Refining a minibinder against the arginine decarboxylase AaxB

The starting design is a helical minibinder of 88 residues. It lays its third and fourth helices across a helix, several strands and neighbouring loops of its target, the bacterial pyruvoyl-dependent arginine decarboxylase AaxB. All structures and binding outcomes here come from computation, not experiment.

Target sequence: MLFNTPDIYTLVSGISEGTSRLNAFDIAILNAGVGNTNLIKLSSILPPNTKFVNKIDYRRGSLVPIAYGSIVSDRKNETIAASVAIGITEEDGFGVIMEYSGVCTAEEARITVSKMAEDAIKHRKMVLKEIKSIAVEHKVENMGCAFCGVPMWYSEKL

Starting binder sequence: NYEKLLELLEKLLKLVEKYGGDPELKEIYEEIKSNPDLDADDINRLQYRFQKAYEKFIEKNKIKDPKFRKLLAEIFQAFDEVIIEFQQ

A model of the two together, with the target as the first chain:
Amino acid sequence: MLFNTPDIYTLVSGISEGTSRLNAFDIAILNAGVGNTNLIKLSSILPPNTKFVNKIDYRRGSLVPIAYGSIVSDRKNETIAASVAIGITEEDGFGVIMEYSGVCTAEEARITVSKMAEDAIKHRKMVLKEIKSIAVEHKVENMGCAFCGVPMWYSEKL
Amino acid sequence: NYEKLLELLEKLLKLVEKYGGDPELKEIYEEIKSNPDLDADDINRLQYRFQKAYEKFIEKNKIKDPKFRKLLAEIFQAFDEVIIEFQQ
């Protein structure tokens, strides 16, 4: 059975240190508030007629539609960053989600991902209403992760 | 974190005054200062306006002083921290 199109979304971020690459990712998504769910990665589309909400409280084991970016690194003192941006259009709130992560600062990531979102809307020949974005950086200690995402949900399941 | 954001923006406006000021950056600061009841959606919109206004200011004045970039990074972090507070 296919899921219905989500009608709410938010922006989340998390950083971590973990004992392995996957443990670091797991802890980062826990700190982002989505770690006790199964993330179903979307490509890039924010459905029309969605509403931004401050927070979504998921039941454990939920199947969560999400666009996200992440990076894991084991290079001590390396600064890693993750970011997402939503280019939201004038029409009906249809949007395009971009993610950027890499060895850089959160400032560099945010500028880059915002440009990517602007370009995505321009390429579609649509009118950009606004950009929503979030970025986070982490200086690696042993095995670090940075994560940002646009998780979605259904207002009727709250 | 709201007060921290205001403090950082005030520091930025002081630096900007050395280059003749910038009406758009001042307008964004005053909008935040005069509206303590802004929600996360409002803060996100102001963050993007700030980003675009700052980029125009840096380009117009050919700013290369690393003090500006350091302060920008702190301001972006403060915006995100205000948004995150709504999630707790």

Much of the starting interface is charged. On binder helix 3, D41, R45 and K52 form salt bridges with target K132, E130 and E118, respectively, while binder Y48 hydrogen-bonds to target E118 and rests against I131. On helix 4, binder R69 pairs with target E107 and binder D80 with target R110, and binder F76 lies against both target residues. This design is the first lead, and every mutation is made in the binder.

1. The mutation D80->V gives a large predicted loss and is dropped. The aspartate pairs with target R110, whereas with valine the model finds no reliable placement for the binder. A likely reason is that a neutral, branched side chain cannot balance the arginine's charge.

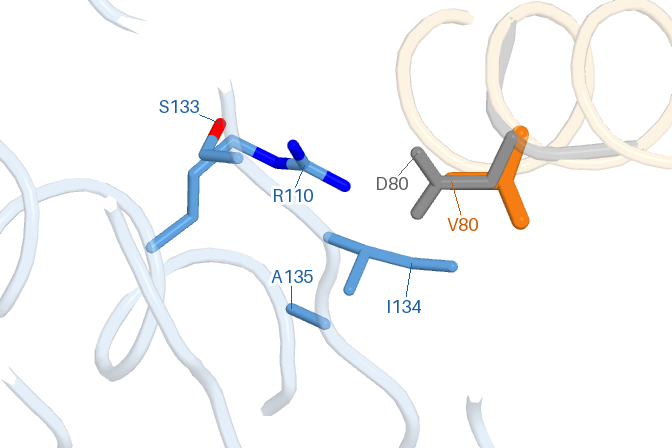
D80->V overlaid on the earlier pose near target R110, I134 and A135, with the old side chain gray, the new one orange and target residues blue. These views use one predicted model apiece and draw its polar contacts as dashes; the description keeps to bonds found in a majority of the models.

2. Together, D41->W, Y48->M, Q51->V and F76->E rank far lower than the current lead, and the binding pose becomes uncertain. The set removes the groups that bond to target K132 and E118, and puts an acid where a ring lay against target E107. Any of these could contribute, and none is kept.

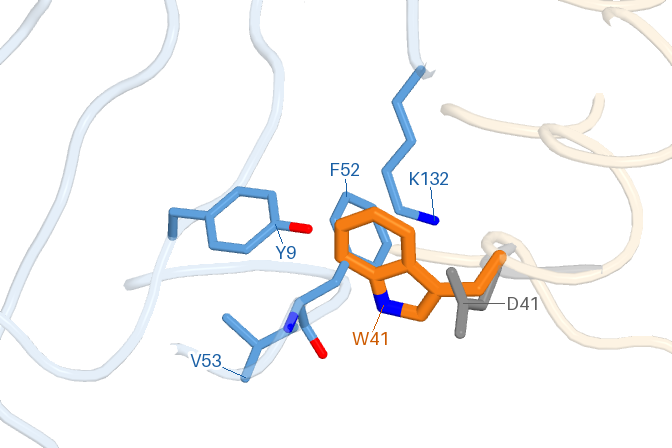
D41->W overlaid on the earlier pose, with target Y9, F52 and K132.

3. With Q51->E, E55->I, R69->M and L72->T, the binder is much less likely to bind, by the model, so the lead stands. Binder Q51 and E55 only graze the target, but R69 and L72 both engage target E107. Disturbing that patch may be costly, though there is no dependable pose to confirm it.

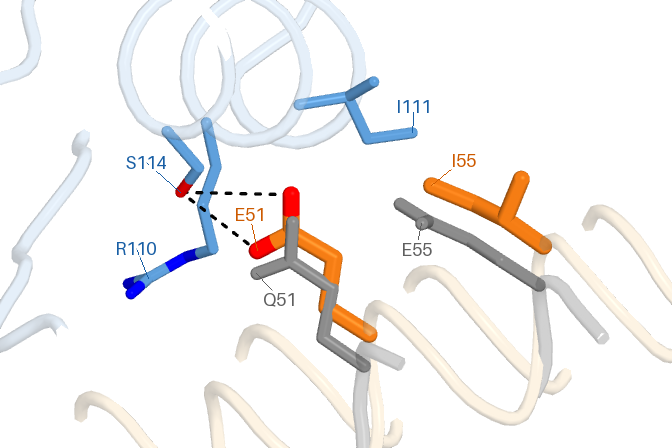
Q51->E and E55->I beside target R110, I111 and S114.

4. On its own, D41->F is predicted to impair binding severely and is discarded. The aspartate touches target F52 and pairs with K132. A ring might seem a good neighbour for F52, yet the variant has no well-defined pose, which suggests that the negative charge matters more here.

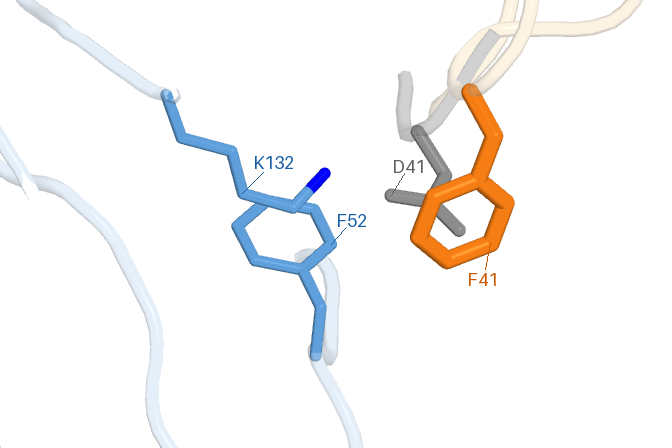
D41->F beside target F52 and K132.

5. The mutation E55->V brings a predicted gain and joins the lead. Glutamate on helix 3 only brushes target I111, while valine settles against it, plausibly a better match for a nonpolar surface. Elsewhere, binder N44 gains hydrogen bonds to target E130 and the I131 backbone, while some contacts lapse, including that of binder A40 with target F52.

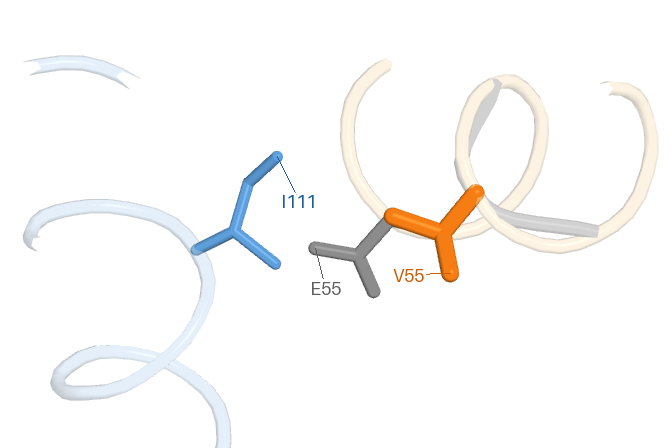
E55->V beside target I111, with the old binder overlaid on the new pose.

6. After Q51->L, the modelled interaction gets much weaker, and glutamine stays. In the current lead, this helix 3 residue lies against target R110 and hydrogen-bonds to S114. Leucine yields no trustworthy pose. It cannot make that bond, and its branched shape may also fit poorly.

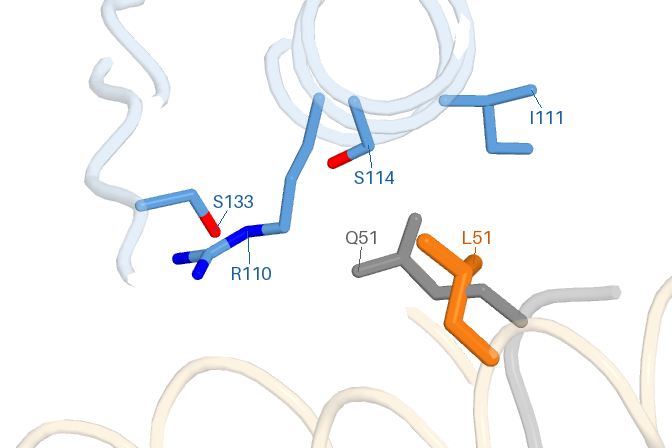
Q51->L among target R110, I111, S114 and S133.

7. The mutation N44->F is predicted to improve binding greatly and is carried forward. Asparagine's hydrogen bonds to target E130 and I131 disappear, but the ring keeps contact with K132 and reaches from helix 3 to target L11 and F52. Covering these nonpolar loop residues probably outweighs the lost bonds. Binder A40 also returns to target F52, binder Q47 bonds to target S133, and binder Y48 reaches target L128.

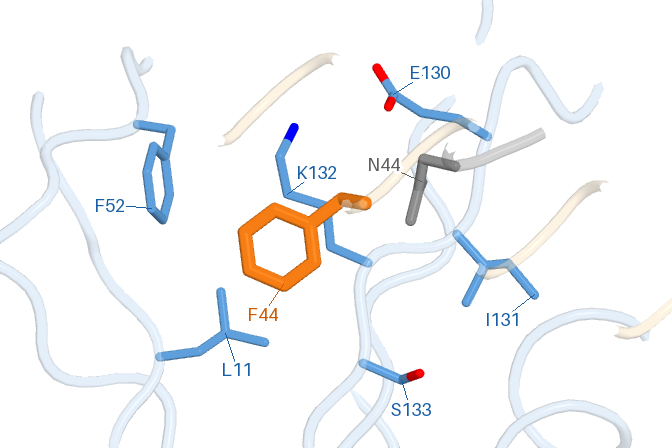
N44->F among target L11, F52, E130, I131 and K132.

8. Combining Y48->F, R69->W, L72->M and A73->M produces a large predicted loss, and the set is rejected. Binder Y48 loses the hydroxyl that bonds to target E118, and binder R69 loses the charge that pairs with target E107 and E108. Both are plausible causes, but the model cannot place this variant with confidence, and the mutations are not tested separately.

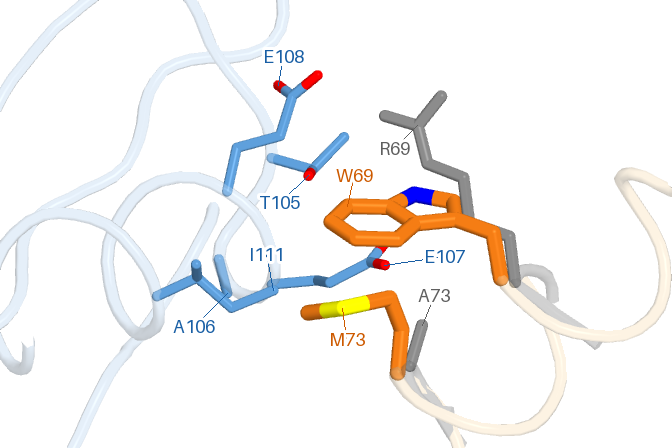
R69->W and A73->M overlaid on the earlier pose, near target E107, E108 and I111.

9. The mutation Q77->S leaves the ranking about the same and is not adopted. Neither side chain makes lasting contact with the target from this helix 4 position, which probably explains the indifference.

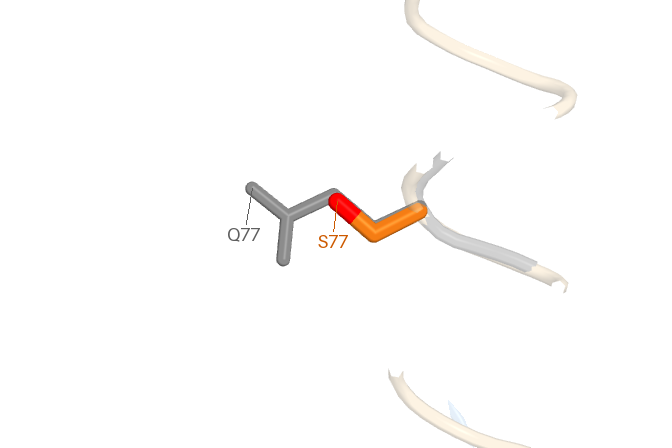
Q77->S, with no target residue close enough to be drawn.

10. The set L12->Y, D41->E, R69->K and L72->A ranks higher and becomes the current lead. Binder E41 keeps its contact with target F52 and its salt bridge to K132, and its longer chain now lies along that lysine. Binder K69 touches target E107 and E108 but pairs only with E108. Binder A72 withdraws from target E107, while binder Y54 gains a hydrogen bond to that glutamate and contact with target I111. Position 12, on binder helix 1, has no stable target contact before or after. No single mutation can take the credit.

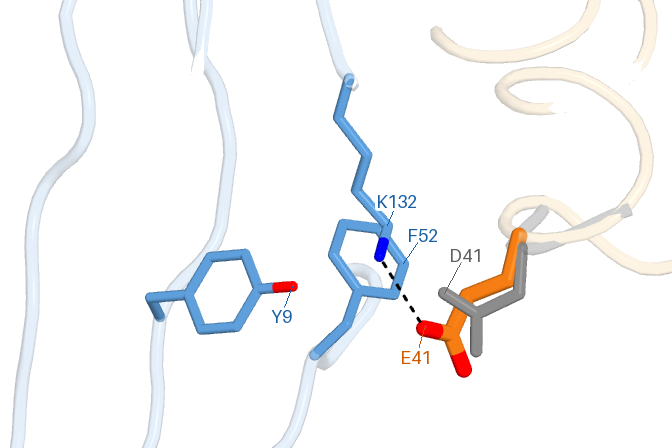
D41->E beside target Y9, F52 and K132.

11. With F44->D, the modelled interaction gets far weaker, so phenylalanine remains. Aspartate forms a salt bridge with target K132 but gives up L11 and F52, and binder A40 and E41 lose their hold on target F52 too. The new charge pair apparently cannot replace the nonpolar cluster.

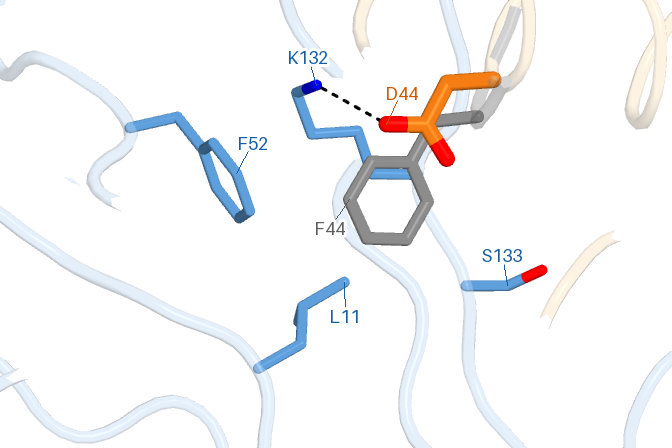
F44->D among target L11, F52 and K132.

12. The mutation Q51->M makes essentially no predicted difference, and the lead is unchanged. Methionine trades the hydrogen bond to target S114 and contact with R110 for packing against I111 and S114. The bond therefore seems replaceable. Leucine's result in round 6 may owe more to shape, although it was tested in an earlier lead.

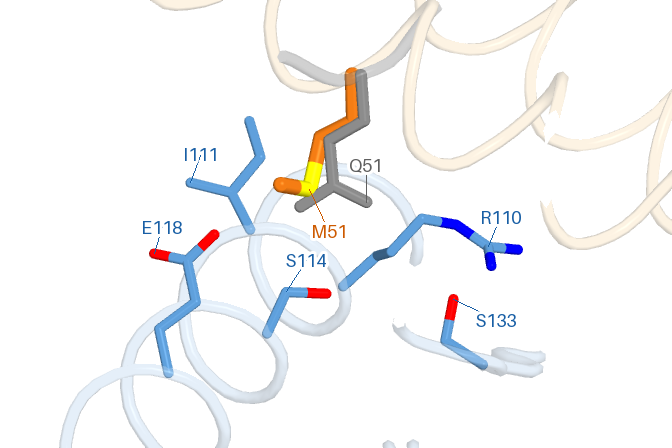
Q51->M beside target R110, I111 and S114.

13. A variant carrying E41->K, D80->I, F86->Y and Q87->D is far less likely to bind, by the model, and is set aside without a convincing pose. Lysine reverses the charge facing target K132. Isoleucine removes the carboxylate that engages target R110 and the A135 backbone, and binder D87 may be unable to keep the bond to the target L11 backbone. Binder F86 had only marginal contact. Rounds 1 and 4 make the lost acids likely suspects.

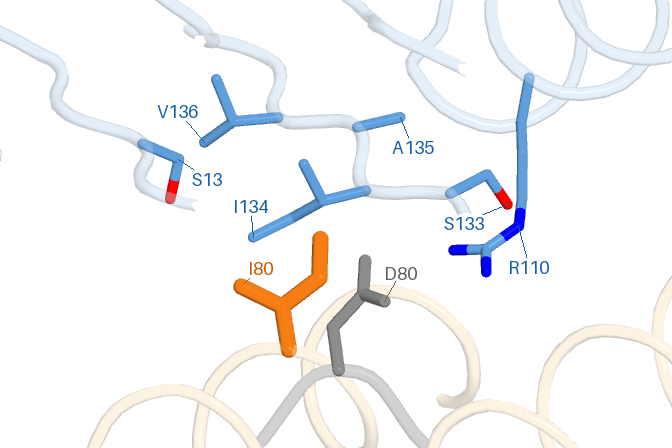
D80->I near target R110, I134 and A135.

14. The mutations F44->N, Q51->R, A73->G and Q87->N together rank far lower and are not retained. Binder R51 gains a salt bridge with target E118, but binder Y48 loses its hydrogen bond there. Binder N44 no longer reaches target L11 or F52, binder G73 scarcely meets target E107, and binder N87 exchanges the bond to the target L11 backbone for contact with N54. The new contacts evidently do not compensate.

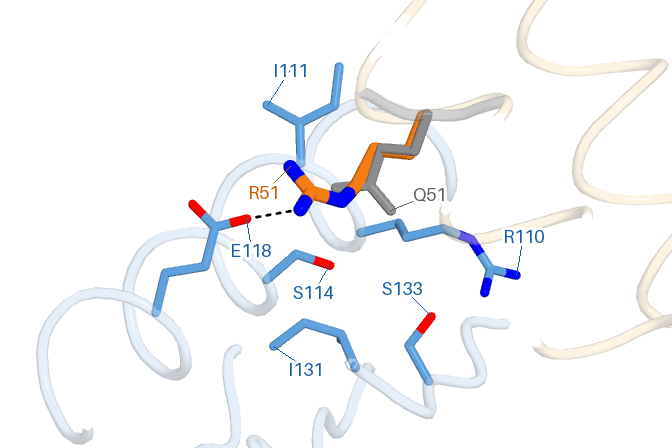
Q51->R near target R110, S114 and E118.

15. The reversion F44->N alone gives a large predicted loss, and the lead holds. Asparagine still touches target K132 but leaves L11 and F52, and binder Q47 loses its bond to target S133. This mutation could thus account for much of round 14, and it supports the packing explanation of round 7.

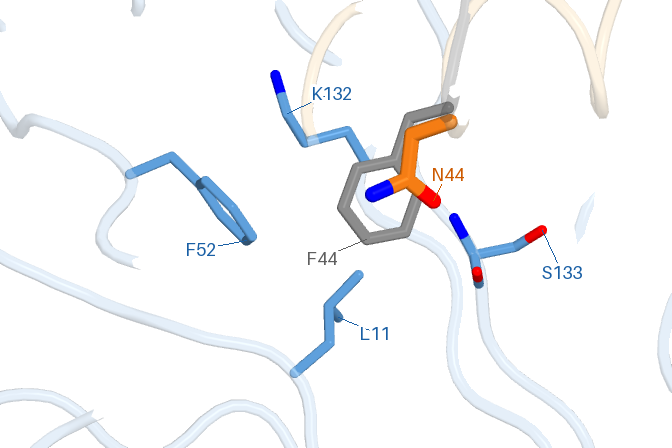
F44->N among target L11, F52, K132 and S133.

The best design is the lead from round 10, carrying L12->Y, D41->E, N44->F, E55->V, R69->K and L72->A. It ranks far higher than the start, and its interface is predicted with confidence.

Final binder sequence: NYEKLLELLEKYLKLVEKYGGDPELKEIYEEIKSNPDLDAEDIFRLQYRFQKAYVKFIEKNKIKDPKFKKLAAEIFQAFDEVIIEFQQ

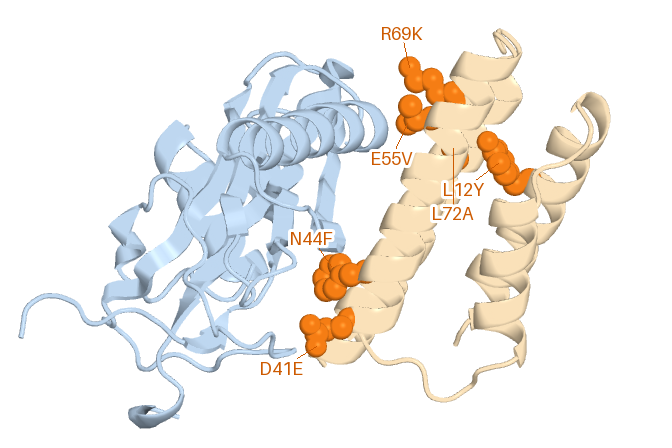
The final complex, with the target pale blue, the binder pale orange and side chains that differ from the start as orange spheres.

Against this target, the predictions favor nonpolar packing flanked by matched charges. The clearest preferences are phenylalanine at binder position 44, covering target L11 and F52, and valine at 55, against target I111. They also favor acids at binder positions 41 and 80, facing target K132 and R110. Binder Y48, F76, Q87 and a positive residue at 69 appear worth keeping, though they are only changed in combinations. Binder position 51 accepts the unbranched glutamine or methionine, and 77 tolerates serine. The predictions argue against small polar residues at 44, leucine at 51, and hydrophobic replacements for the acids at 41 and 80.